# Nanobody variants against mRNA interferase YafQ

The target was the bacterial mRNA interferase YafQ: MNDDLKPVLVALATDQPLDVRYRDHDLSGDWAGYRECHIKPDLLLIYRKSDADTLRLARLGSHSELFG

Starting nanobody, numbered sequentially along the chain: QWQLVESGGGLVQAGGSLRLSCTASGFTLSDRLTGWYRQTAGNEREWVAYILTADTINYADSVKGRFTISRDNAKNTVYLQMNSLKPEDTAVYYCATTDANKVVEPDLTRYWGQGTPVTVSS

Structure prediction before any mutation:
């Protein structure tokens, strides 16, 4: 598991809050219902909890790769 | 057939100890993120501890220094050793597991056991 990604995935998978440094927030528009957090300054994870026990990891990439 | 079964709960006096077990059948726990959670009546389940590897273990602040999570791969079992128990530790304890190590699957699904009740009397 990627060392930068592991803390975020463990927190999400165990219902722990993400540290504020990850800037976790809701998305809108075409990504309504998904959330985004910043693994690193230019590495973003787009994810969704499809239900209480299912975590969908939709996209991982730079801002330009995901939104450019 | 995938199952998680908790055991080891019961009634214990404050200051006492219990060891909970979570045994998996139909899959192995050795590469999975496994955690203990607890729930009191009228409240949401509260995370207690997790184990992913021998070096990737953490605890909720309320149990640090009193509880120890461990895994015995030969028995496909995760344990929660609970020492210095307090009345506020009274809850139904659940184990749950997910495959946070797989990078090829887009969905991570958490699977729960049935729960084992723990009562700590004053």
């Amino acid at each position: 598991m990627n060392d930068d990604l592991k803390p975020v995935l463990v927190a999400l998978a165990t219902d722990q809050p993400l540290d504020v440094r990850y800037r976790d927030h809701d998305l809108s528009g075409d990504w309504a219902g998904y959330r985004e957090c910043h693994i690193k300054p230019d590495l973003l994870l787009i994810y969704r909890k499809s239900d209480a026990d299912t975590l969908r990891l939709a996209r991982l990439g730079s801002h330009s790769e995901l939104f450019g | 057939q995938w199952q998680l079964v908790e055991s080891g709960g019961g009634l214990v006096q404050a200051g006492g100890s219990l060891r909970l077990s979570c045994t998996a059948s139909g899959f192995t726990l050795s590469d999975r993120l496994t955690g203990w959670y607890r729930q009191t009546a009228g409240n949401e389940r509260e995370w207690v501890a997790y184990i992913l590897t021998a070096d990737t273990i953490n605890y909720a602040d309320s149990v640090k220094g009193r509880f120890t999570i461990s895994r015995d791969n030969a028995k496909n079992t995760v344990y929660l050793q609970m020492n210095s128990l307090k009345p506020e530790d009274t809850a139904v304890y659940y184990c749950a597991t997910t495959d946070a190590n797989k990078v090829v699957e887009p969905d991570l699904t958490r699977y729960w056991g049935q729960g084992t009740p723990v009562t700590v009397s004053s």

All structures and binding outcomes here were predicted by computer, not measured.

## Round 1: R110->F

Binder R110, in CDR3, formed salt bridges with target D15 and D53 and hydrogen bonds to the backbone of target A13, A52 and D53. The call for R110->F was that predicted binding fell sharply. The variant could not be placed reliably on the target. Phenylalanine offers neither a charge nor side-chain hydrogen bonds, which probably explained the loss.

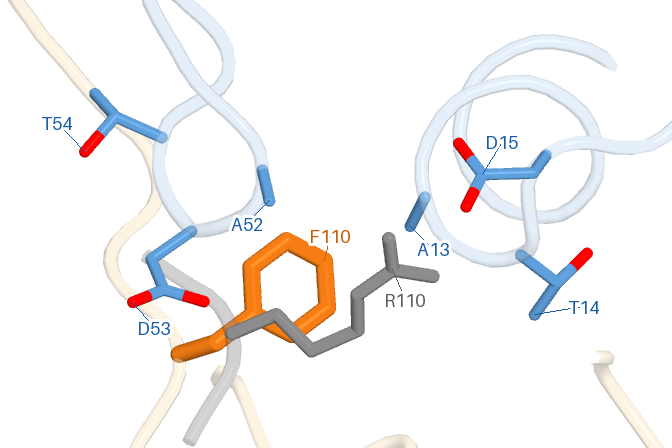
R110->F, with the old side chain in gray, the new one in orange, and target A13, D15, A52 and D53 in blue. Dashes in these pictures mark polar contacts in a single prediction; the text counts only contacts that most of the models share.

## Round 2: Y50->R/L108->I

Binder Y50, in CDR2, rested on target V10 and T14, while binder L108, in CDR3, lay against target L55 and L57. Introducing Y50->R/L108->I lowered predicted binding.

Both new residues kept those contacts and R50 added a hydrogen bond to target T14, but binder R110 lost its bond to target A13. Isoleucine branches close to the backbone and may have shifted the loop, although neither replacement was tested alone.

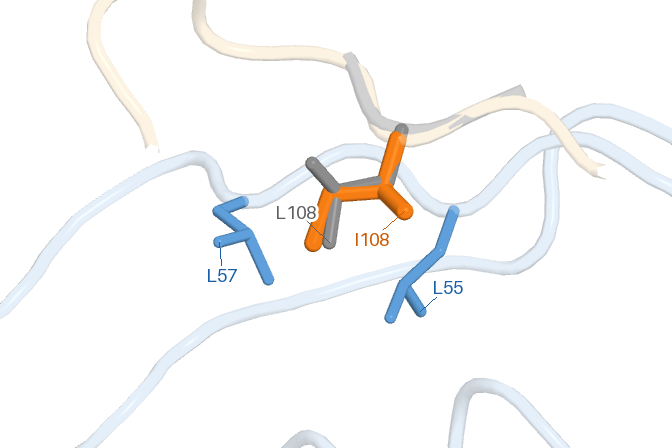
L108->I beside target L55 and L57.

## Round 3: L33->D/T109->D

Binder L33, in CDR1, sat against V10 and T14 of the target helix, and binder T109, in CDR3, only grazed target D53 and T54. Relative to the parent, the best design so far, L33->D/T109->D made a far poorer predicted binder. No dependable complex emerged. A carboxylate could have been unwelcome in either place, against valine or beside another aspartate.

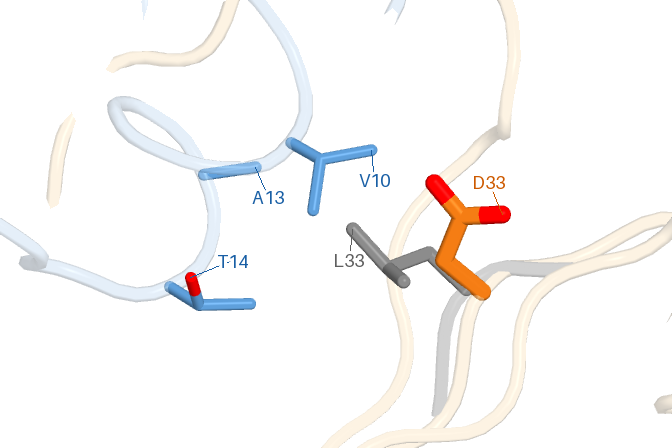
L33->D, overlaid on the parent's pose, near target V10, A13 and T14.

## Round 4: T109->D/R110->Y

Binder T109 brushed target D53 and T54, while its neighbor R110 paired with target D15 and D53. Engineered into the parent, T109->D/R110->Y greatly loosened modelled binding. The binding geometry was left uncertain. Together the replacements removed a positive charge and added a negative one, a likely mismatch for this acidic patch.

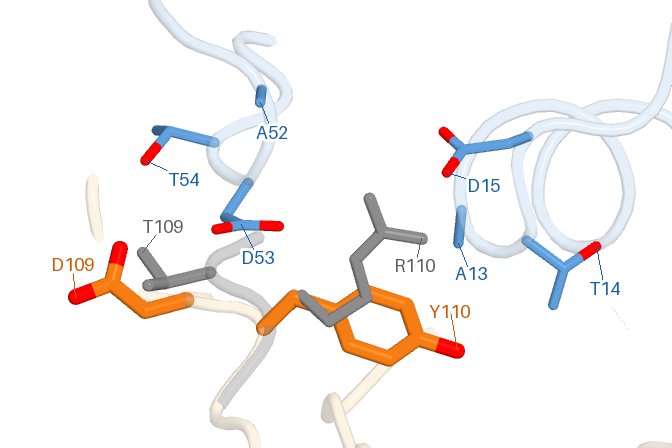
T109->D/R110->Y, overlaid on the parent's pose, near target D15, D53 and T54.

## Round 5: L33->F

L33->F put an aromatic ring where the binder's leucine met target V10 and T14. Checked in silico, it looked like a severe downgrade. No trustworthy pose resulted. Since phenylalanine is also hydrophobic, the likely fault was shape, with the rigid ring too bulky to fit against the helix.

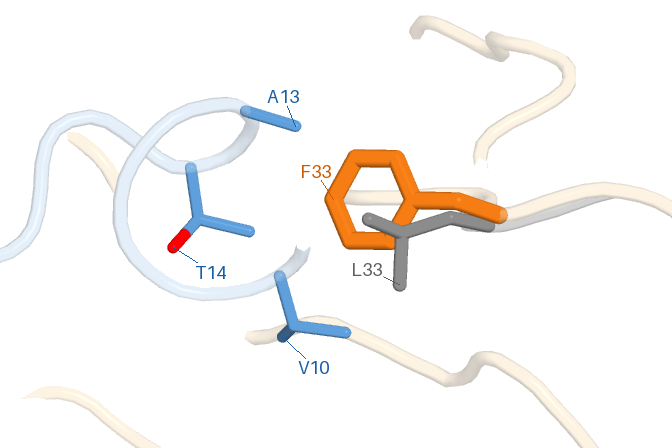
L33->F beside target V10, A13 and T14.

## Round 6: T109->D

Binder T109, in marginal contact with target D53 and T54, was now replaced alone. The prediction for T109->D was that binding dropped steeply. The model settled on no clear complex, but repulsion from target D53 was a plausible cause. This replacement alone could therefore have accounted for the losses in rounds 3 and 4.

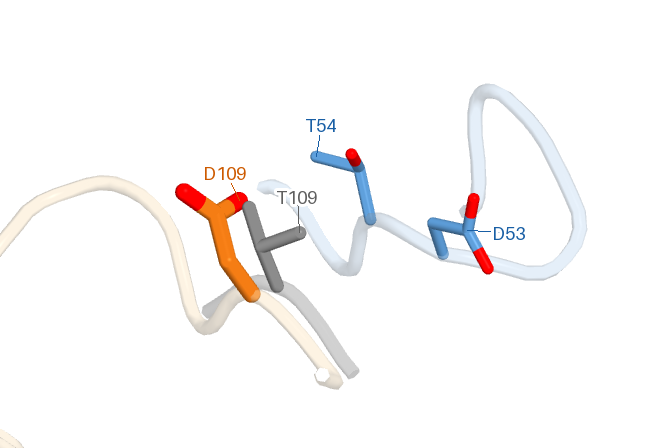
T109->D beside target D53 and T54.

## Round 7: L108->F/R110->Q

Binder L108 nestled against target L55 and L57, and binder R110 bridged target D15 and D53. Introducing L108->F/R110->Q greatly reduced computed binding. The variant had no reliable placement. Glutamine can donate hydrogen bonds but cannot form salt bridges, and phenylalanine may have crowded the target strand. The two effects could not be separated.

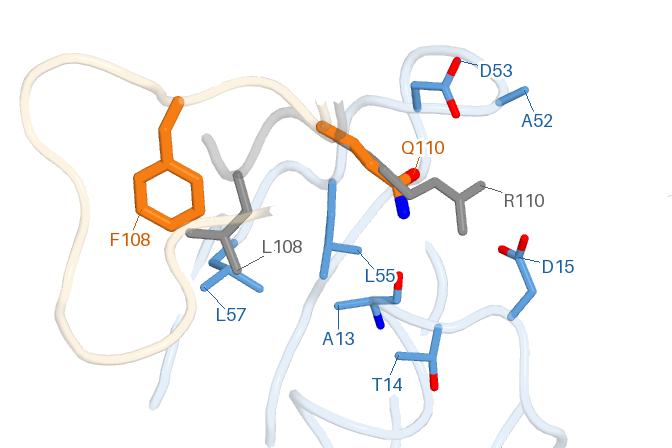
L108->F/R110->Q, overlaid on the parent's pose, near target D15, D53, L55 and L57.

## Round 8: L33->F/L52->D

Binder L33 touched target V10 and T14, and binder L52, in CDR2, leaned on target K6. Relative to the parent, L33->F/L52->D gave a much weaker predicted binder. Its contacts could not be assigned. Aspartate might in principle pair with the lysine, but it did not rescue L33->F, which had done badly alone.

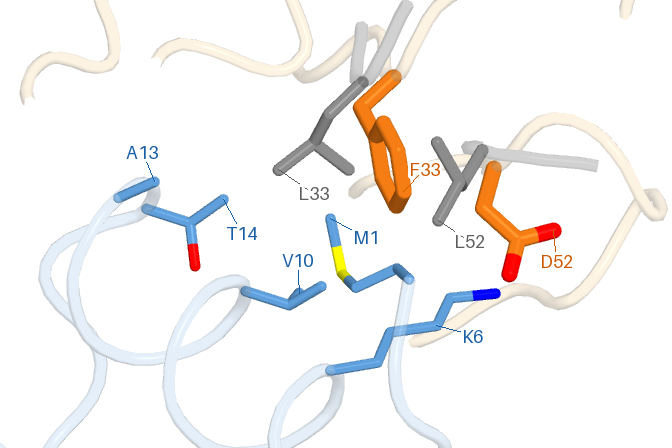
L33->F/L52->D near target K6, V10 and T14.

## Round 9: T109->L

T109->L made the binder's light contact with target D53 and T54 nonpolar. Built into the parent, it loosened predicted binding drastically. There was no firm pose, and threonine's sparse contacts did not explain so large a loss. Leucine may have suited these polar surroundings poorly.

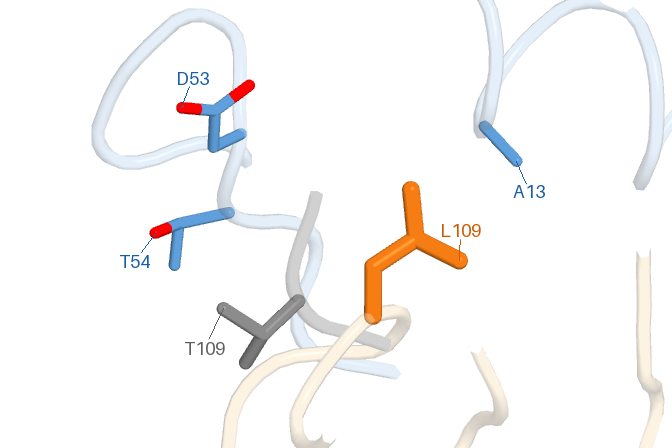
T109->L near target A13, D53 and T54.

## Round 10: R110->T

R110->T shortened the binder side chain that reached target D15 and D53 and the backbone of target A13 and A52. By computation, it looked like a major downgrade. No convincing complex formed. A small polar residue did not substitute for arginine, suggesting that charge and reach mattered here.

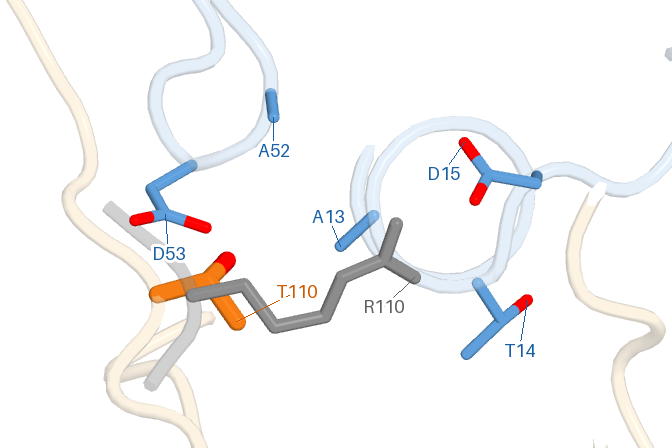
R110->T near target A13, D15, A52 and D53.

## Round 11: R110->Y

Binder R110, the partner of target D15 and D53, became tyrosine, this time with T109 intact. The call for R110->Y was that expected binding went far down. The pose was again unresolved. A hydroxyl on the ring apparently could not stand in for the charged guanidinium group, consistent with the other neutral residues tried here.

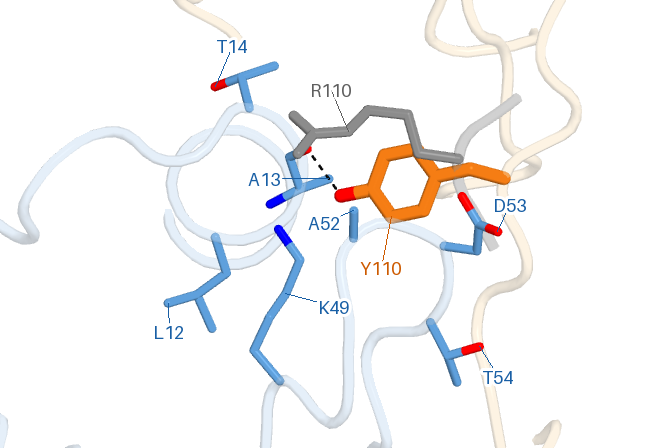
R110->Y near target A13, K49, A52 and D53.

## Round 12: Y50->M

Binder Y50 covered V10 and T14 on the target helix. Introducing Y50->M lowered predicted binding. The variant could not be positioned with confidence. Methionine, like the arginine of round 2, is flexible and lacks a broad ring, so tyrosine's flat face probably suited this surface better.

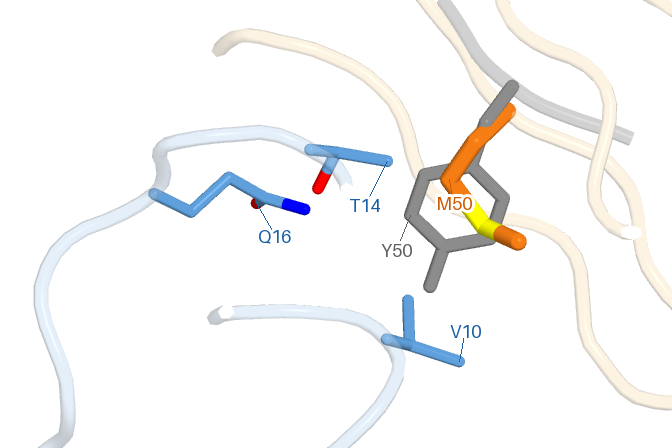
Y50->M near target V10, T14 and Q16.

## Round 13: T109->R

The parent was still the starting nanobody, whose T109 skimmed target D53 and T54. Relative to it, T109->R made a better predicted binder and was carried forward.

Arginine also made only slight contact with those residues, so direct contacts did not explain the gain. A positive charge near target D53 may have helped, in keeping with the poor showing of aspartate and leucine.

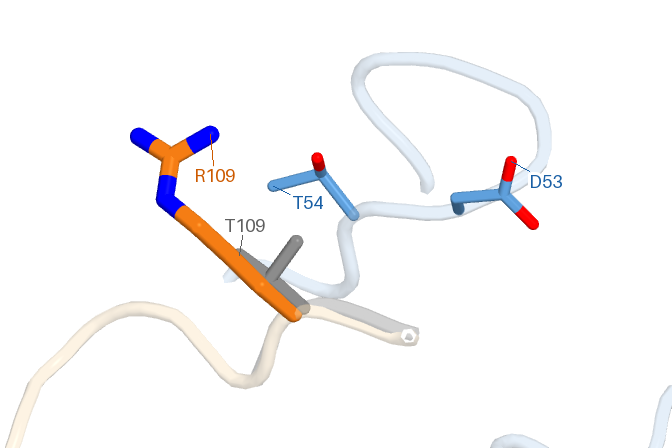
T109->R beside target D53 and T54.

## Round 14: L108->K

Binder L108 shared a backbone hydrogen bond with target L55 and pressed against target L55 and L57. Engineered into the new parent, L108->K loosened modelled binding and was dropped. Lysine kept the backbone bond and the contact with L57 but no longer packed against L55. The two target leucines probably favored a branched, nonpolar partner.

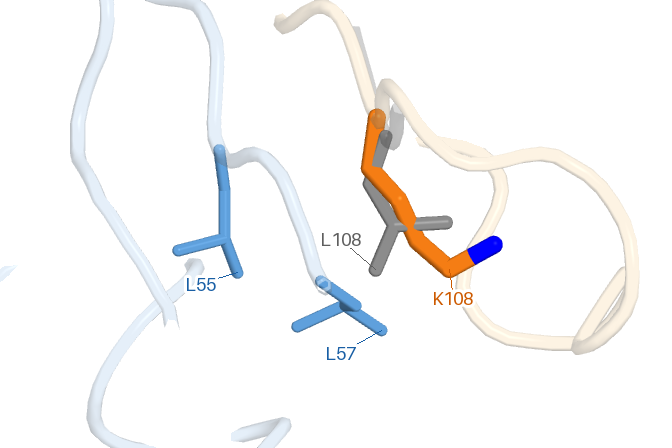
L108->K beside target L55 and L57.

## Round 15: A100->I

Binder A100, in CDR3, scarcely reached target M1. Checked in silico, A100->I looked like an upgrade, and it joined T109->R in the parent.

Isoleucine lightly touched target M1, L9, V10 and A13, and binder T98 now rested on target A13. The larger side chain probably filled spare room beside this nonpolar surface.

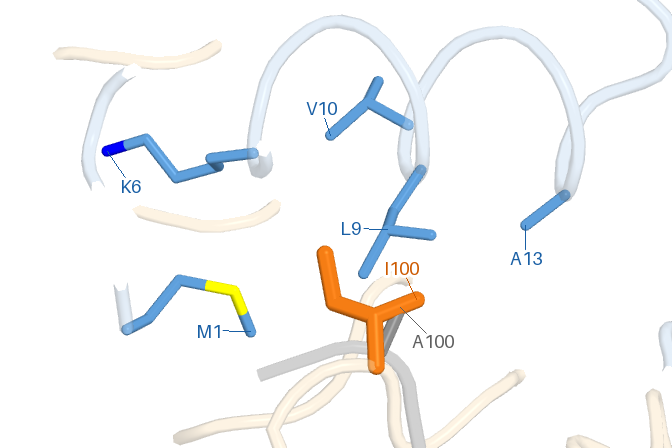
A100->I near target M1, L9, V10 and A13.

## Round 16: T53->D/P106->G

Binder T53, in CDR2, had no consistent contact with the target, while binder P106, in CDR3, shared a backbone hydrogen bond with target L57. The call for T53->D/P106->G was that predicted binding rose, and both replacements were kept.

The binder's new D53 formed a salt bridge with target K6. G106 retained the backbone bond and binder E105 gained one to target L57, although the contact between binder T98 and target A13 disappeared. The charge pair may have helped, or glycine may have let CDR3 align more closely with the target strand. Neither was tested separately.

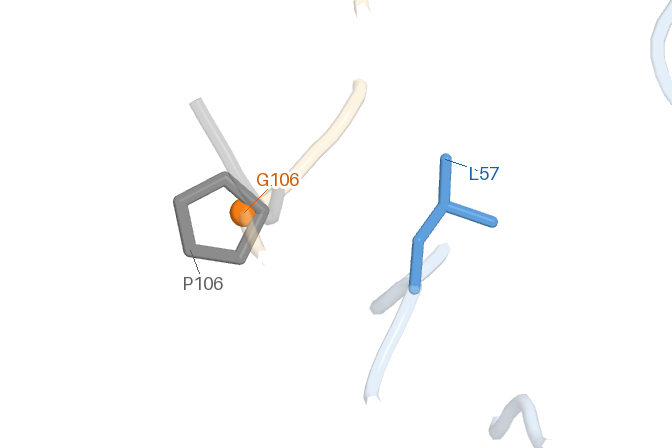
P106->G beside target L57.

## Round 17: R109->T

In the current parent, binder R109 formed a hydrogen bond with target T54. Introducing R109->T left predicted binding about the same, and the parent retained arginine. The restored threonine only brushed target D53 and T54. Arginine's earlier advantage apparently depended on context, perhaps mattering less once other contacts supported the loop.

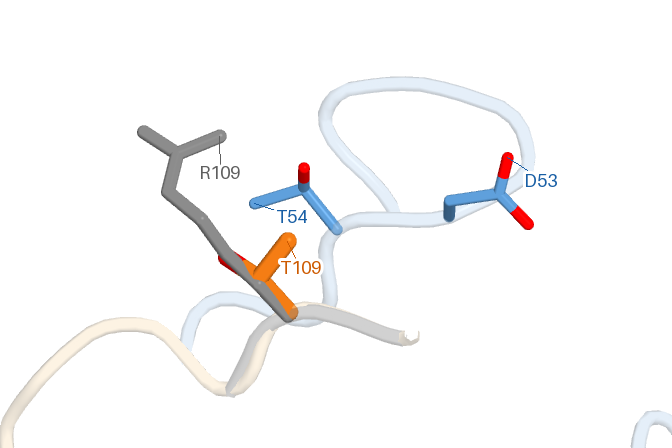
R109->T beside target D53 and T54.

## The resulting design and the target's preferences

The best design carried T53->D/A100->I/P106->G/T109->R. It was predicted to bind far better than the starting nanobody, with a confidently modelled interface.

Its sequence was: QWQLVESGGGLVQAGGSLRLSCTASGFTLSDRLTGWYRQTAGNEREWVAYILDADTINYADSVKGRFTISRDNAKNTVYLQMNSLKPEDTAVYYCATTDINKVVEGDLRRYWGQGTPVTVSS

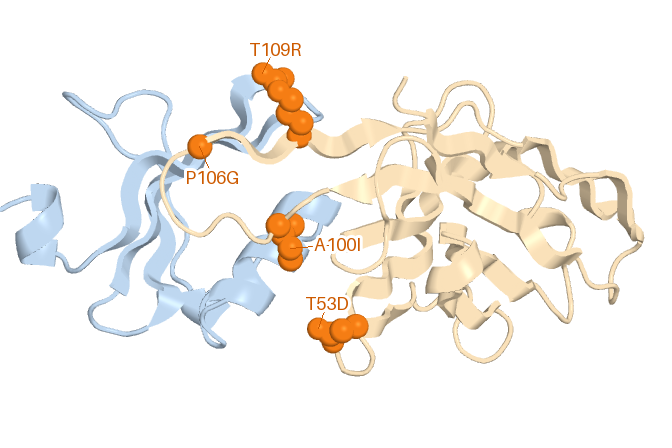
The whole final complex, with the target in pale blue, the binder in pale orange, and side chains that differ from the start as orange spheres.

The predictions favored a CDR3 that ran along the target strand, with binder residues 105, 106 and 108 making backbone hydrogen bonds to target L57 and L55. Its side chains matched their surroundings: arginine at 110 for target D15 and D53, leucine at 108 for the target leucines, and isoleucine at 100, which finally packed against target M1. Binder D107 paired with target R56 and binder W112 bonded to target D53, though neither was varied.

Against the target helix, the predictions favored leucine at binder position 33 and tyrosine at 50. Aspartate at binder position 53, facing target K6, and glycine at 106 were favored as a pair. Position 109 accepted arginine or threonine in the final design.

The binder replacements to avoid, by these predictions, were neutral residues at 110, aspartate or leucine at 109, lysine at 108, phenylalanine at 33 and methionine at 50.